A minibinder against a bacterial thioredoxin-dependent peroxiredoxin

A catalytic cysteine, which this bacterial thioredoxin-dependent peroxiredoxin uses to reduce peroxides, marked the site covered by a 65-residue minibinder. All structures and binding effects here were computed, not measured, and may be mistaken.

Target sequence: MLQIGDQAPDFSLKTTAGDTFRLSEQRGQRNIVLYFYPKDDTPGCTAEACSFRDQYEEFQDLGAEVVGVSSDSEAAHQKFTQKHRLPFPLLADAGGQVRKLYEVPRALLGLLPGRVTFVIDKTGVIQYIFNSMSRATDHVAQAKEVLLRLEK

Starting binder: SLEYALLYAFETYALNRNELERTENSPEAGTEDGRRRMRRARRMIPISAPPMLILLPAALRKRNQ

Computed backbone of the complex, before any changes:
């Protein structure tokens, strides 16, 4: 199981814009708030994404990029992004391969994809893991708090 | 789908339960806007709970097929 202090596993996925996001290319450049969510366009996933959007400038000020991951298609991500004017990329994790790589547990007795946020520092080290299915917007507050603590 | 319906019901319940908890424990509880948000949340919680009670057992049976 991934833990605080582990090197975050590298991966590549297609973004909303159709280009490729590779985690290892972010090292030395920025902190990453990598959040896994169950599905585009549900009430909780919408609240989570909109809360990240509403605080996006603060994450940028803290040297961070926000990156959302679900198994929805690129086309679904484009619609979700456009509908809510999301300023950060959503990654299409077809088949849940990156979710599995990150050992994101399933929720509700294994019936649903889980909701987990990783805060990864500029060296690629996992600094925090927040797992909550029910507290969708708390993921945003927790990630911000961790980034504040990482600043000198 | 059954998975989507379960997720939707669970999230509706959780969002409204969390909103009620947050607003009741904040200065907003004394404002008209806060009272309006609490009333809305209180209405939505009982609407979302019965679908969860029906959908969860059905989803468990379907997963095992």
């Amino acid at each position: 199981m991934l833990q605080i202090g582990d090197q975050a596993p590298d991966f590549s996925l297609k973004t909303t814009a159709g280009d490729t996001f590779r985690l290892s290319e972010q090292r030395g450049q920025r902190n990453i708030v990598l959040y896994f969510y169950p599905k585009d366009d549900t009430p909780g996933c919408t609240a989570e994404a909109c809360s990240f959007r509403d605080q996006y400038e603060e994450f940028q000020d803290l040297g961070a990029e926000v990156v959302g991951v679900s198994s929805d298609s690129e086309a679904a991500h484009q619609k979700f992004t456009q509908k809510h004017r999301l300023p950060f990329p959503l990654l299409a994790d077809a088949g849940g391969q990156v979710r599995k790589l990150y050992e994101v547990p399933r929720a509700l007795l294994g019936l649903l994809p889980g909701r987990v946020t990783f805060v990864i520092d500029k060296t690629g080290v996992i600094q925090y893991i927040f797992n909550s299915m029910s507290r969708a917007t708390d993921h945003v507050a927790q990630a911000k708090e961790v980034l504040l603590r990482l600043e000198k | 789908s059954l998975e989507y319906a379960l997720l939707y019901a669970f999230e509706t319940y959780a969002l409204n339960r969390n909103e009620l908890e947050r607003t009741e424990n904040s200065p907003e509880a004394g404002t008209e806007d806060g009272r309006r948000r609490m009333r809305r949340a209180r209405r939505m919680i009982p609407i979302s709970a019965p679908p969860m009670l029906i959908l969860l057992p059905a989803a468990l049976r379907k997963r095992n097929q």

The cysteine, target C45, sat in a helix with P43, G44 and A47, just after a loop carrying P38, K39 and T42. Another target loop presented R106 and the leucines L108, L109, L111 and L112. A strand supplied R115, and a further loop held M133, S134 and R135.

The starting binder laid helix 1 across this surface, from E3 to E21, with a mixture of nonpolar packing, hydrogen bonds and salt bridges. Its helix 2 met the target's leucine-rich loop through A59, L60 and R63. A script chose the swaps, and each candidate was built on and compared with the baseline, the best design up to that point.

1. T12→V and T23→I in helix 1, together with A58→L in helix 2, were predicted to strengthen binding, and all three entered the baseline. Position 12 only grazed target P43 before and after, and the other two had no stable contact with the target. Elsewhere, packing was lost between binder E3 and target L112, and between binder L15 and target A47. The contacts did not explain the gain, and no single swap could be credited.

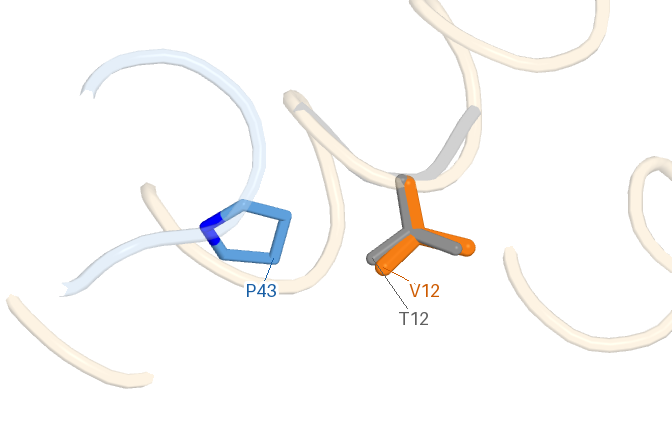
Binder T12→V beside target P43, with the old side chain in gray, the new one in orange and the target in blue. Here and below, any dashes link polar atoms that lie close in one sampled model; the description keeps to bonds found in a majority of the models.

2. F10→M in helix 1 left computed binding about level, so F10 stayed. The aromatic ring had rested against target L108, M133 and S134, whereas methionine lay against target L112. Binder L56 picked up target L108, and binder L6 lost target L111. A flexible nonpolar side chain apparently allowed a different but comparable fit along the leucine-rich loop.

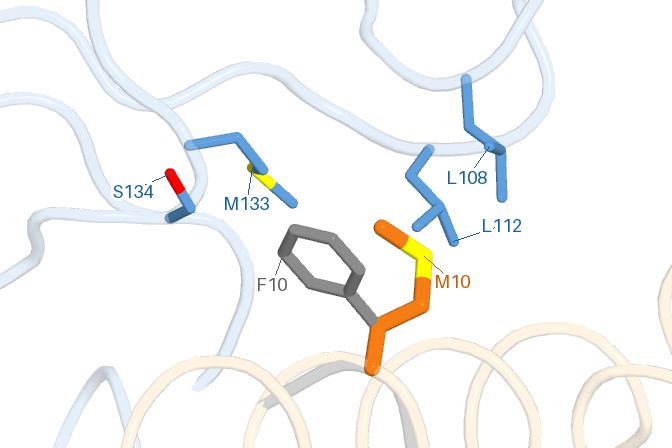
Binder F10→M with target L108, L112, M133 and S134.

3. L7→S in helix 1 was predicted to weaken binding sharply and was dropped. Leucine had spanned target P38, T42 and L112, linking two loops of the site, while serine reached only L112. New contacts from binder E3 to target P113 and from binder Y4 to the backbone of target D41 did not compensate, and binder L60 lost target L109. The small polar side chain probably left a largely nonpolar hollow unfilled.

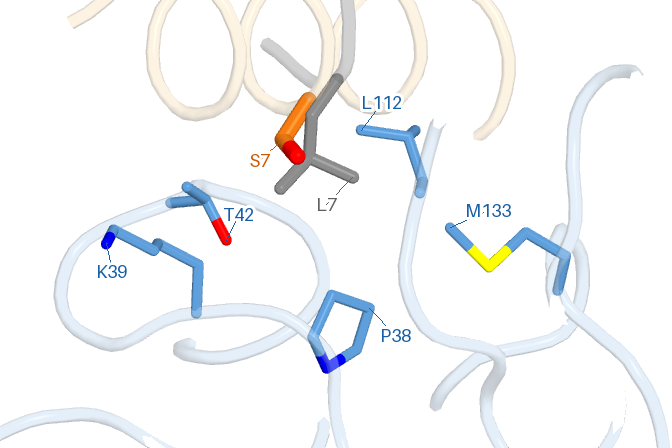
Binder L7→S among target P38, K39, T42, L112 and M133.

4. With P51→I in helix 2, the candidate ranked higher and became the baseline. Neither side chain made lasting contact with the target, so any explanation had to be indirect. Proline lacks the backbone NH needed for a helical hydrogen bond, and replacing it may have steadied the helix that carried binder A59, L60 and R63.

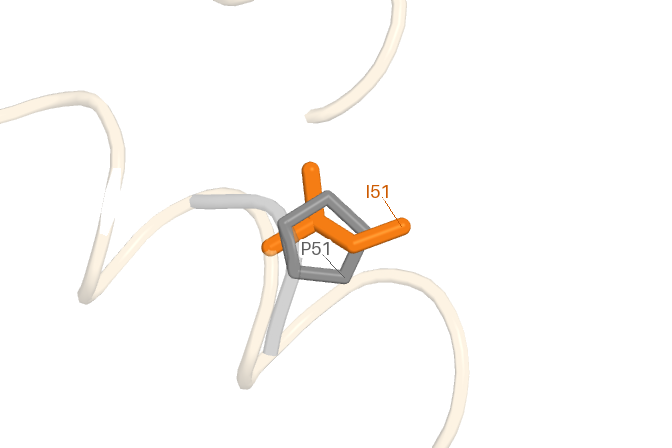
Binder P51→I, with no target residue near enough to be drawn.

5. P57→I, also in helix 2, was predicted to stabilize the complex and was carried forward. This position likewise had no regular partner on the target before or after. It lay within a turn of binder A59 and L60, so a more regular helix might have presented them better to the target's leucines, although the contacts showed no such change.

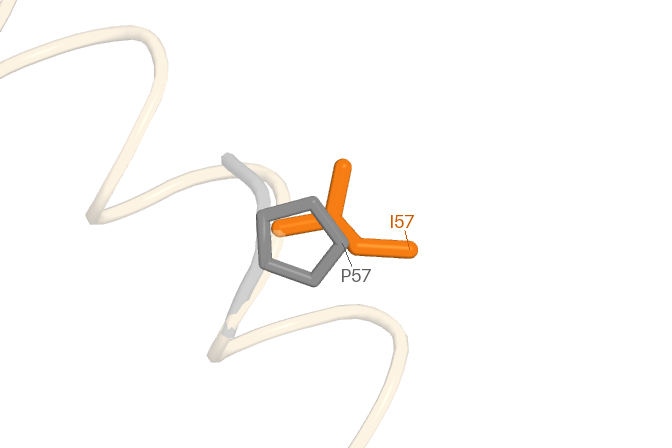
Binder P57→I, with no target residue in drawing range.

6. E21→Y in helix 1 made no appreciable difference to the ranking and was not kept. Glutamate had formed a salt bridge with target R135, whereas tyrosine found no steady partner, and binder N18 also stopped packing against that arginine. The charge pair at this end of the interface seemed to add little, as is common where water competes for both charges.

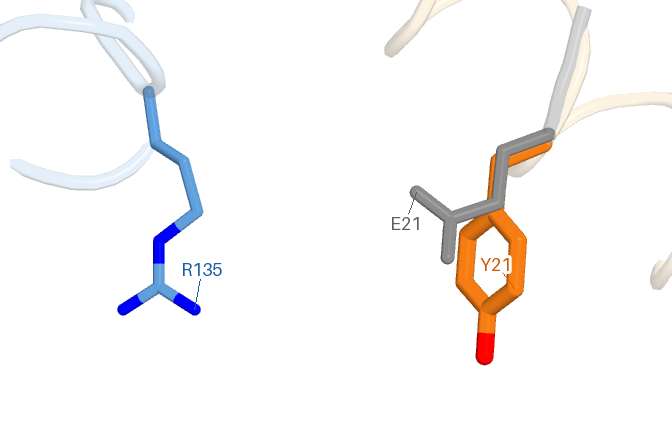
Binder E21→Y near target R135.

7. After E11→G in helix 1, computed binding was roughly unchanged, and the baseline retained E11. Glutamate had hydrogen-bonded to target T42 and the G44 backbone and paired with R115, while glycine merely brushed P43 and G44. Binder V12 and L15 gained packing against target P43 and A47, respectively. That packing, along with no longer having to strip water from a carboxylate, may have offset the missing polar bonds.

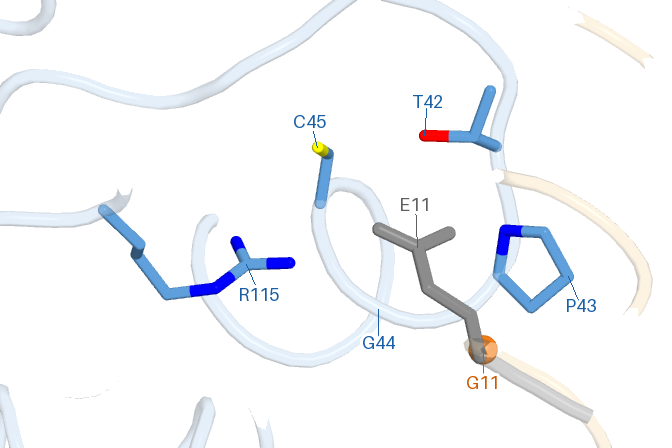
Binder E11→G with target T42, P43, G44, C45 and R115.

8. L60→I in helix 2 was neither superior nor inferior by the score, and leucine remained. It had sat against target L109 and L111, which isoleucine, branching closer to the backbone, only skimmed. Close packing at this spot therefore appeared to contribute little.

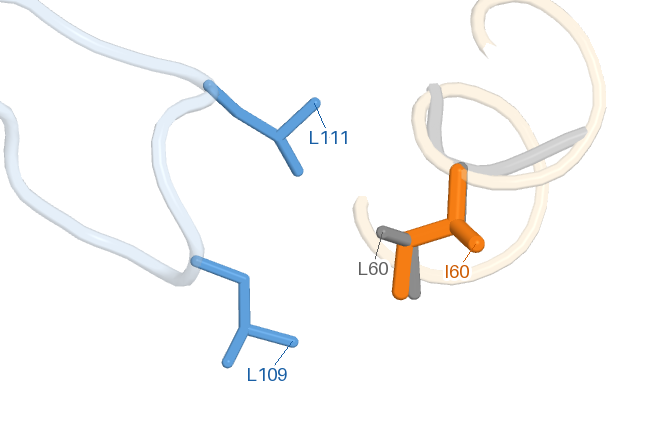
Binder L60→I beside target L109 and L111.

9. The candidate with N18→T in helix 1 ranked alongside the baseline and did not replace it. Asparagine had hydrogen-bonded to the backbone of target S134 and leaned on R135. Threonine kept only the contact with R135, suggesting that the hydrogen bond was dispensable.

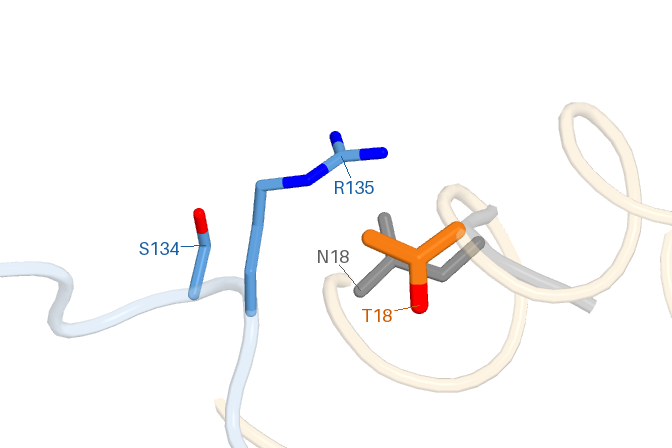
Binder N18→T next to target S134 and R135.

10. Y8→L in helix 1 had little effect on predicted binding and was set aside. Tyrosine had covered target P43, whereas leucine settled against target T42, which binder Y4 no longer packed against. One nonpolar contact seemed to stand in for another, with no evident need for an aromatic ring at position 8.

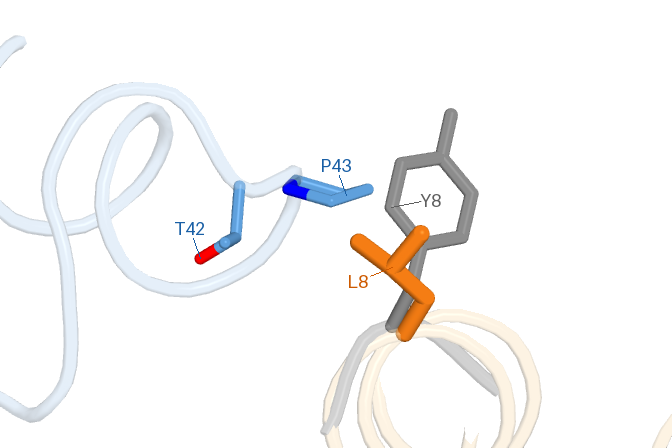
Binder Y8→L with target T42 and P43.

11. Computed binding fell steeply with L7→Y, and the baseline kept its leucine. Tyrosine still met target P38 and L112 and extended to M133, but it lost T42. Read alongside the serine candidate, this suggested that added bulk was no substitute for fit: a rigid ring with a polar tip probably matched the space between the target loops poorly.

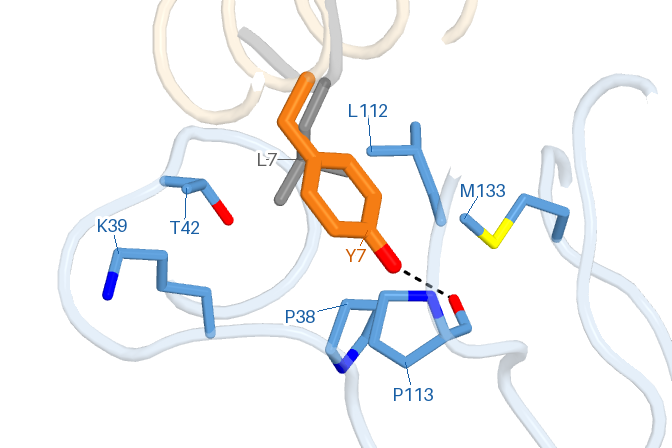
Binder L7→Y among target P38, K39, T42, L112, P113 and M133.

12. The combination of L7→A, E11→Q and N18→D in helix 1 ranked far lower and was discarded. Alanine held on to target L112 but lost P38 and T42. Glutamine gave up the salt bridge to target R115, kept the hydrogen bonds to T42 and G44, and added one to the C45 backbone. Aspartate traded the hydrogen bond to target S134 for a salt bridge with R135, and binder Y8 gained target T42. Earlier single swaps made position 7 the likeliest cause, though this candidate did not isolate it.

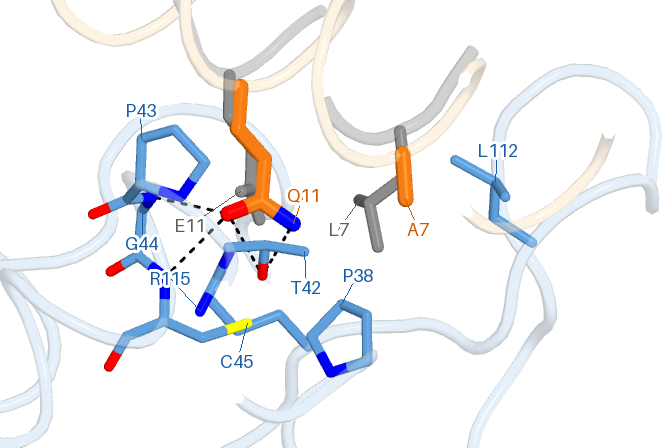
Binder E11→Q and L7→A with target P38, T42, P43, G44, C45, L112 and R115.

13. L7→A and E11→A in helix 1, with A59→G in helix 2, were predicted to destabilize the complex greatly, and none was kept. Binder A7 touched target T42 and L112 but not P38, binder A11 replaced the polar network with packing on target P43, and binder G59 scarcely reached target L111. Binder Y4 gained a hydrogen bond to the target D41 backbone, and binder L56 met target L111. An underfilled space at position 7 was again plausible, although glycine could also have loosened helix 2.

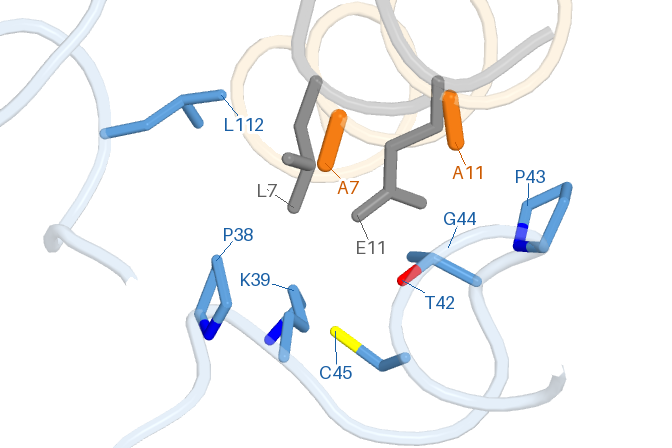
Binder E11→A and L7→A with target P38, K39, T42, P43, G44, C45 and L112.

14. E21→N left the predicted stability of the complex essentially where it was, so E21 stayed. The shorter, neutral side chain lost the salt bridge to target R135 and made no stable contact in its place. This agreed with the tyrosine candidate, in which a very different residue had removed the same bridge without a clear cost.

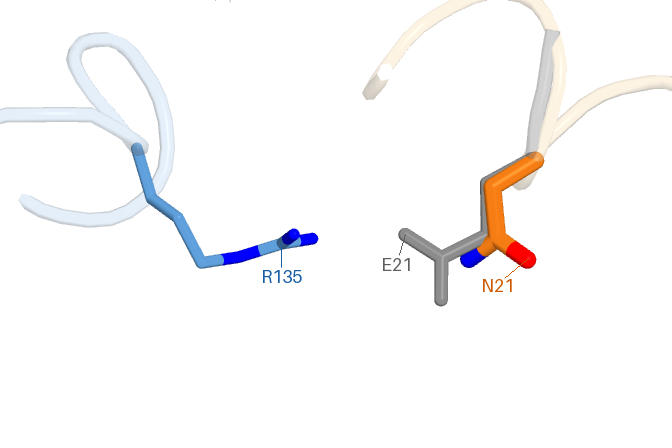
Binder E21→N near target R135.

15. I23→V in helix 1 was on a par with the baseline by the score, and isoleucine was retained. Neither residue engaged the target consistently, and trimming a carbon from a branched nonpolar side chain there apparently mattered little.

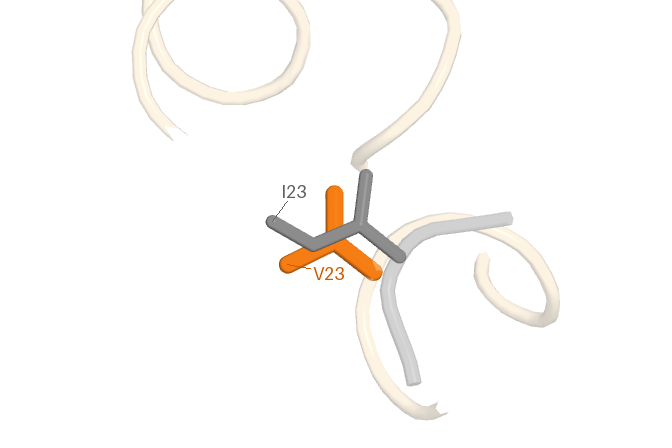
Binder I23→V, with no target residue close enough to show.

16. With E11→D, computed binding held about steady and the baseline stood. Despite its shorter reach, aspartate preserved the salt bridge to target R115 and the hydrogen bond to the G44 backbone. It lost the bond to target T42 and added packing against P43. An acid suited the arginine and backbone NH groups beside the cysteine, but the glycine candidate had indicated that one was not required.

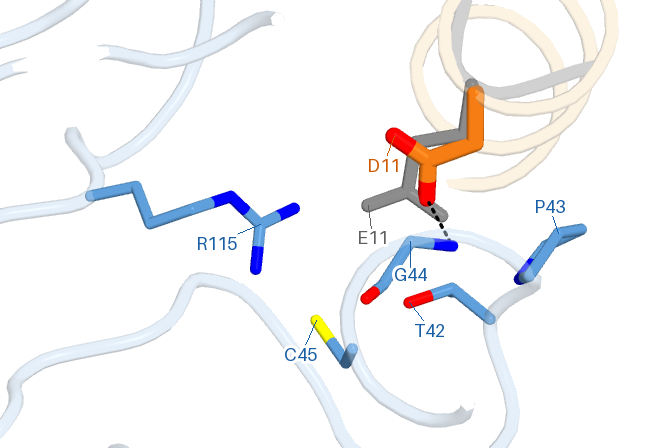
Binder E11→D with target T42, P43, G44, C45 and R115.

17. E3→I, near the start of helix 1, ranked about the same and was not adopted. In the baseline, glutamate lay against target L112 and no longer showed the salt bridge to target R106 seen in the starting design. Isoleucine lay against target L111 instead, and exchanging one leucine neighbor for another seemed an even trade.

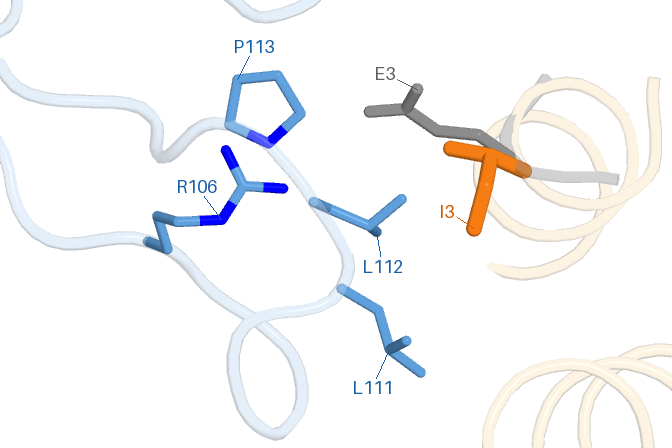
Binder E3→I near target R106, L111, L112 and P113.

18. The candidate carrying L7→I, N18→D and A59→L was inferior by the score and was dropped. Isoleucine met target P38, T42 and L112, as leucine had. Aspartate formed a salt bridge with target R135 but lost the bond to the S134 backbone, and binder L59 kept the contact with target L111. Binder Y4 and L56 also gained contacts with the target D41 backbone and L111, respectively. These contacts did not account for the decline. Altered branching at position 7 or crowding at 59 was possible, but none of these swaps was tested alone.

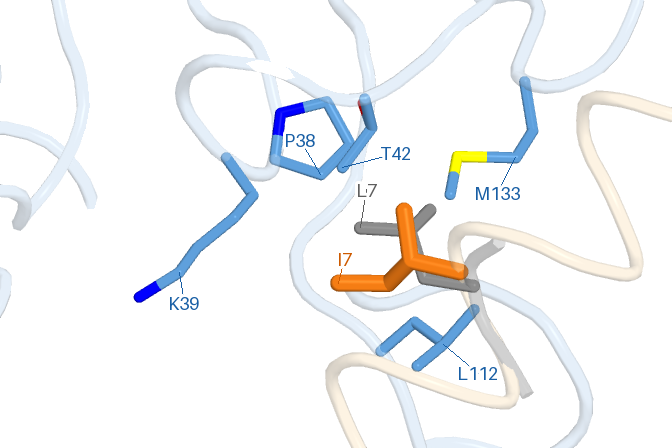
Binder L7→I among target P38, K39, T42, L112 and M133.

19. A41→S in helix 2 was predicted to leave binding much as it was, and alanine stayed. Neither residue had a persistent contact with the target. Serine generally favors helices less than alanine does, but no clear penalty appeared at this position.

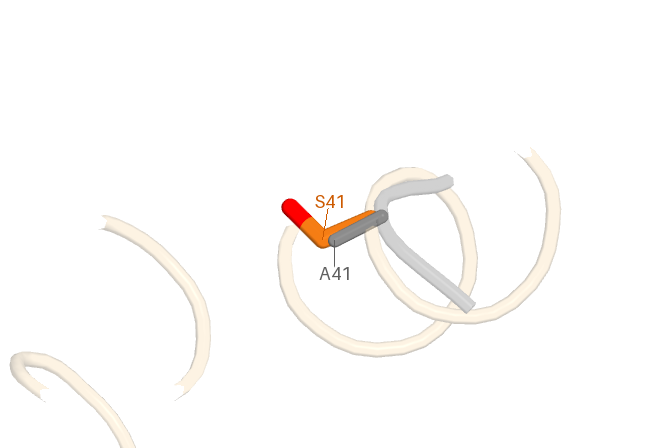
Binder A41→S, with no target residue close enough to be drawn.

The best design overall was candidate 5, which carried T12→V, T23→I, P51→I, P57→I and A58→L. It ranked far higher than the starting binder, and its interface was predicted with confidence.

Final binder: SLEYALLYAFEVYALNRNELERIENSPEAGTEDGRRRMRRARRMIPISAPIMLILLILALRKRNQ

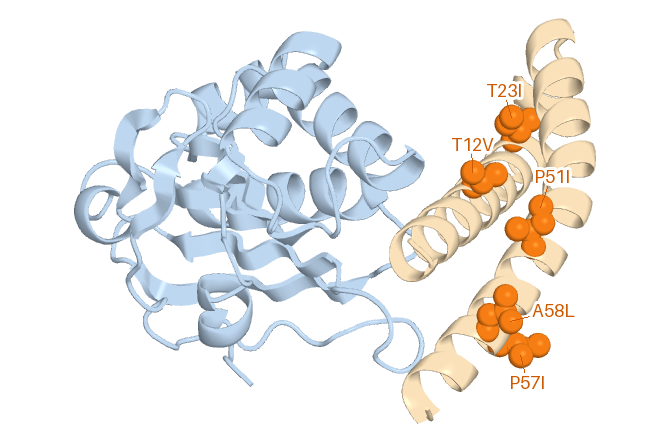
The whole final complex, with the target in pale blue, the binder in pale orange and the side chains that differ from the start as orange spheres.

Against this target, the predictions most clearly favored leucine at binder position 7, seated among target P38, T42 and L112. Serine or tyrosine alone ranked far lower, and every combination containing alanine or isoleucine there also lost ground. Around it, the modelled interface relied on nonpolar or aromatic side chains: binder Y4, Y8 and L15 along target K39 to G44, binder L6, A59 and L60 on the leucine-rich loop, and binder F10 between that loop and target M133. Leucine at binder position 8, methionine at 10 and isoleucine at 3 or 60 were each tolerated.

The predictions were more permissive about the polar contacts. Binder E11 fitted beside the target's cysteine and R115, yet aspartate or glycine ranked similarly. The hydrogen bond from binder N18 and the salt bridge from binder E21 could each be lost at little computed cost.

All the gains came from positions with little or no target contact, including two separate replacements of proline by isoleucine in helix 2. The predictions thus favored keeping L7 and its nonpolar surroundings, avoiding small, polar or bulky aromatic residues in its place, and avoiding proline at binder positions 51 and 57.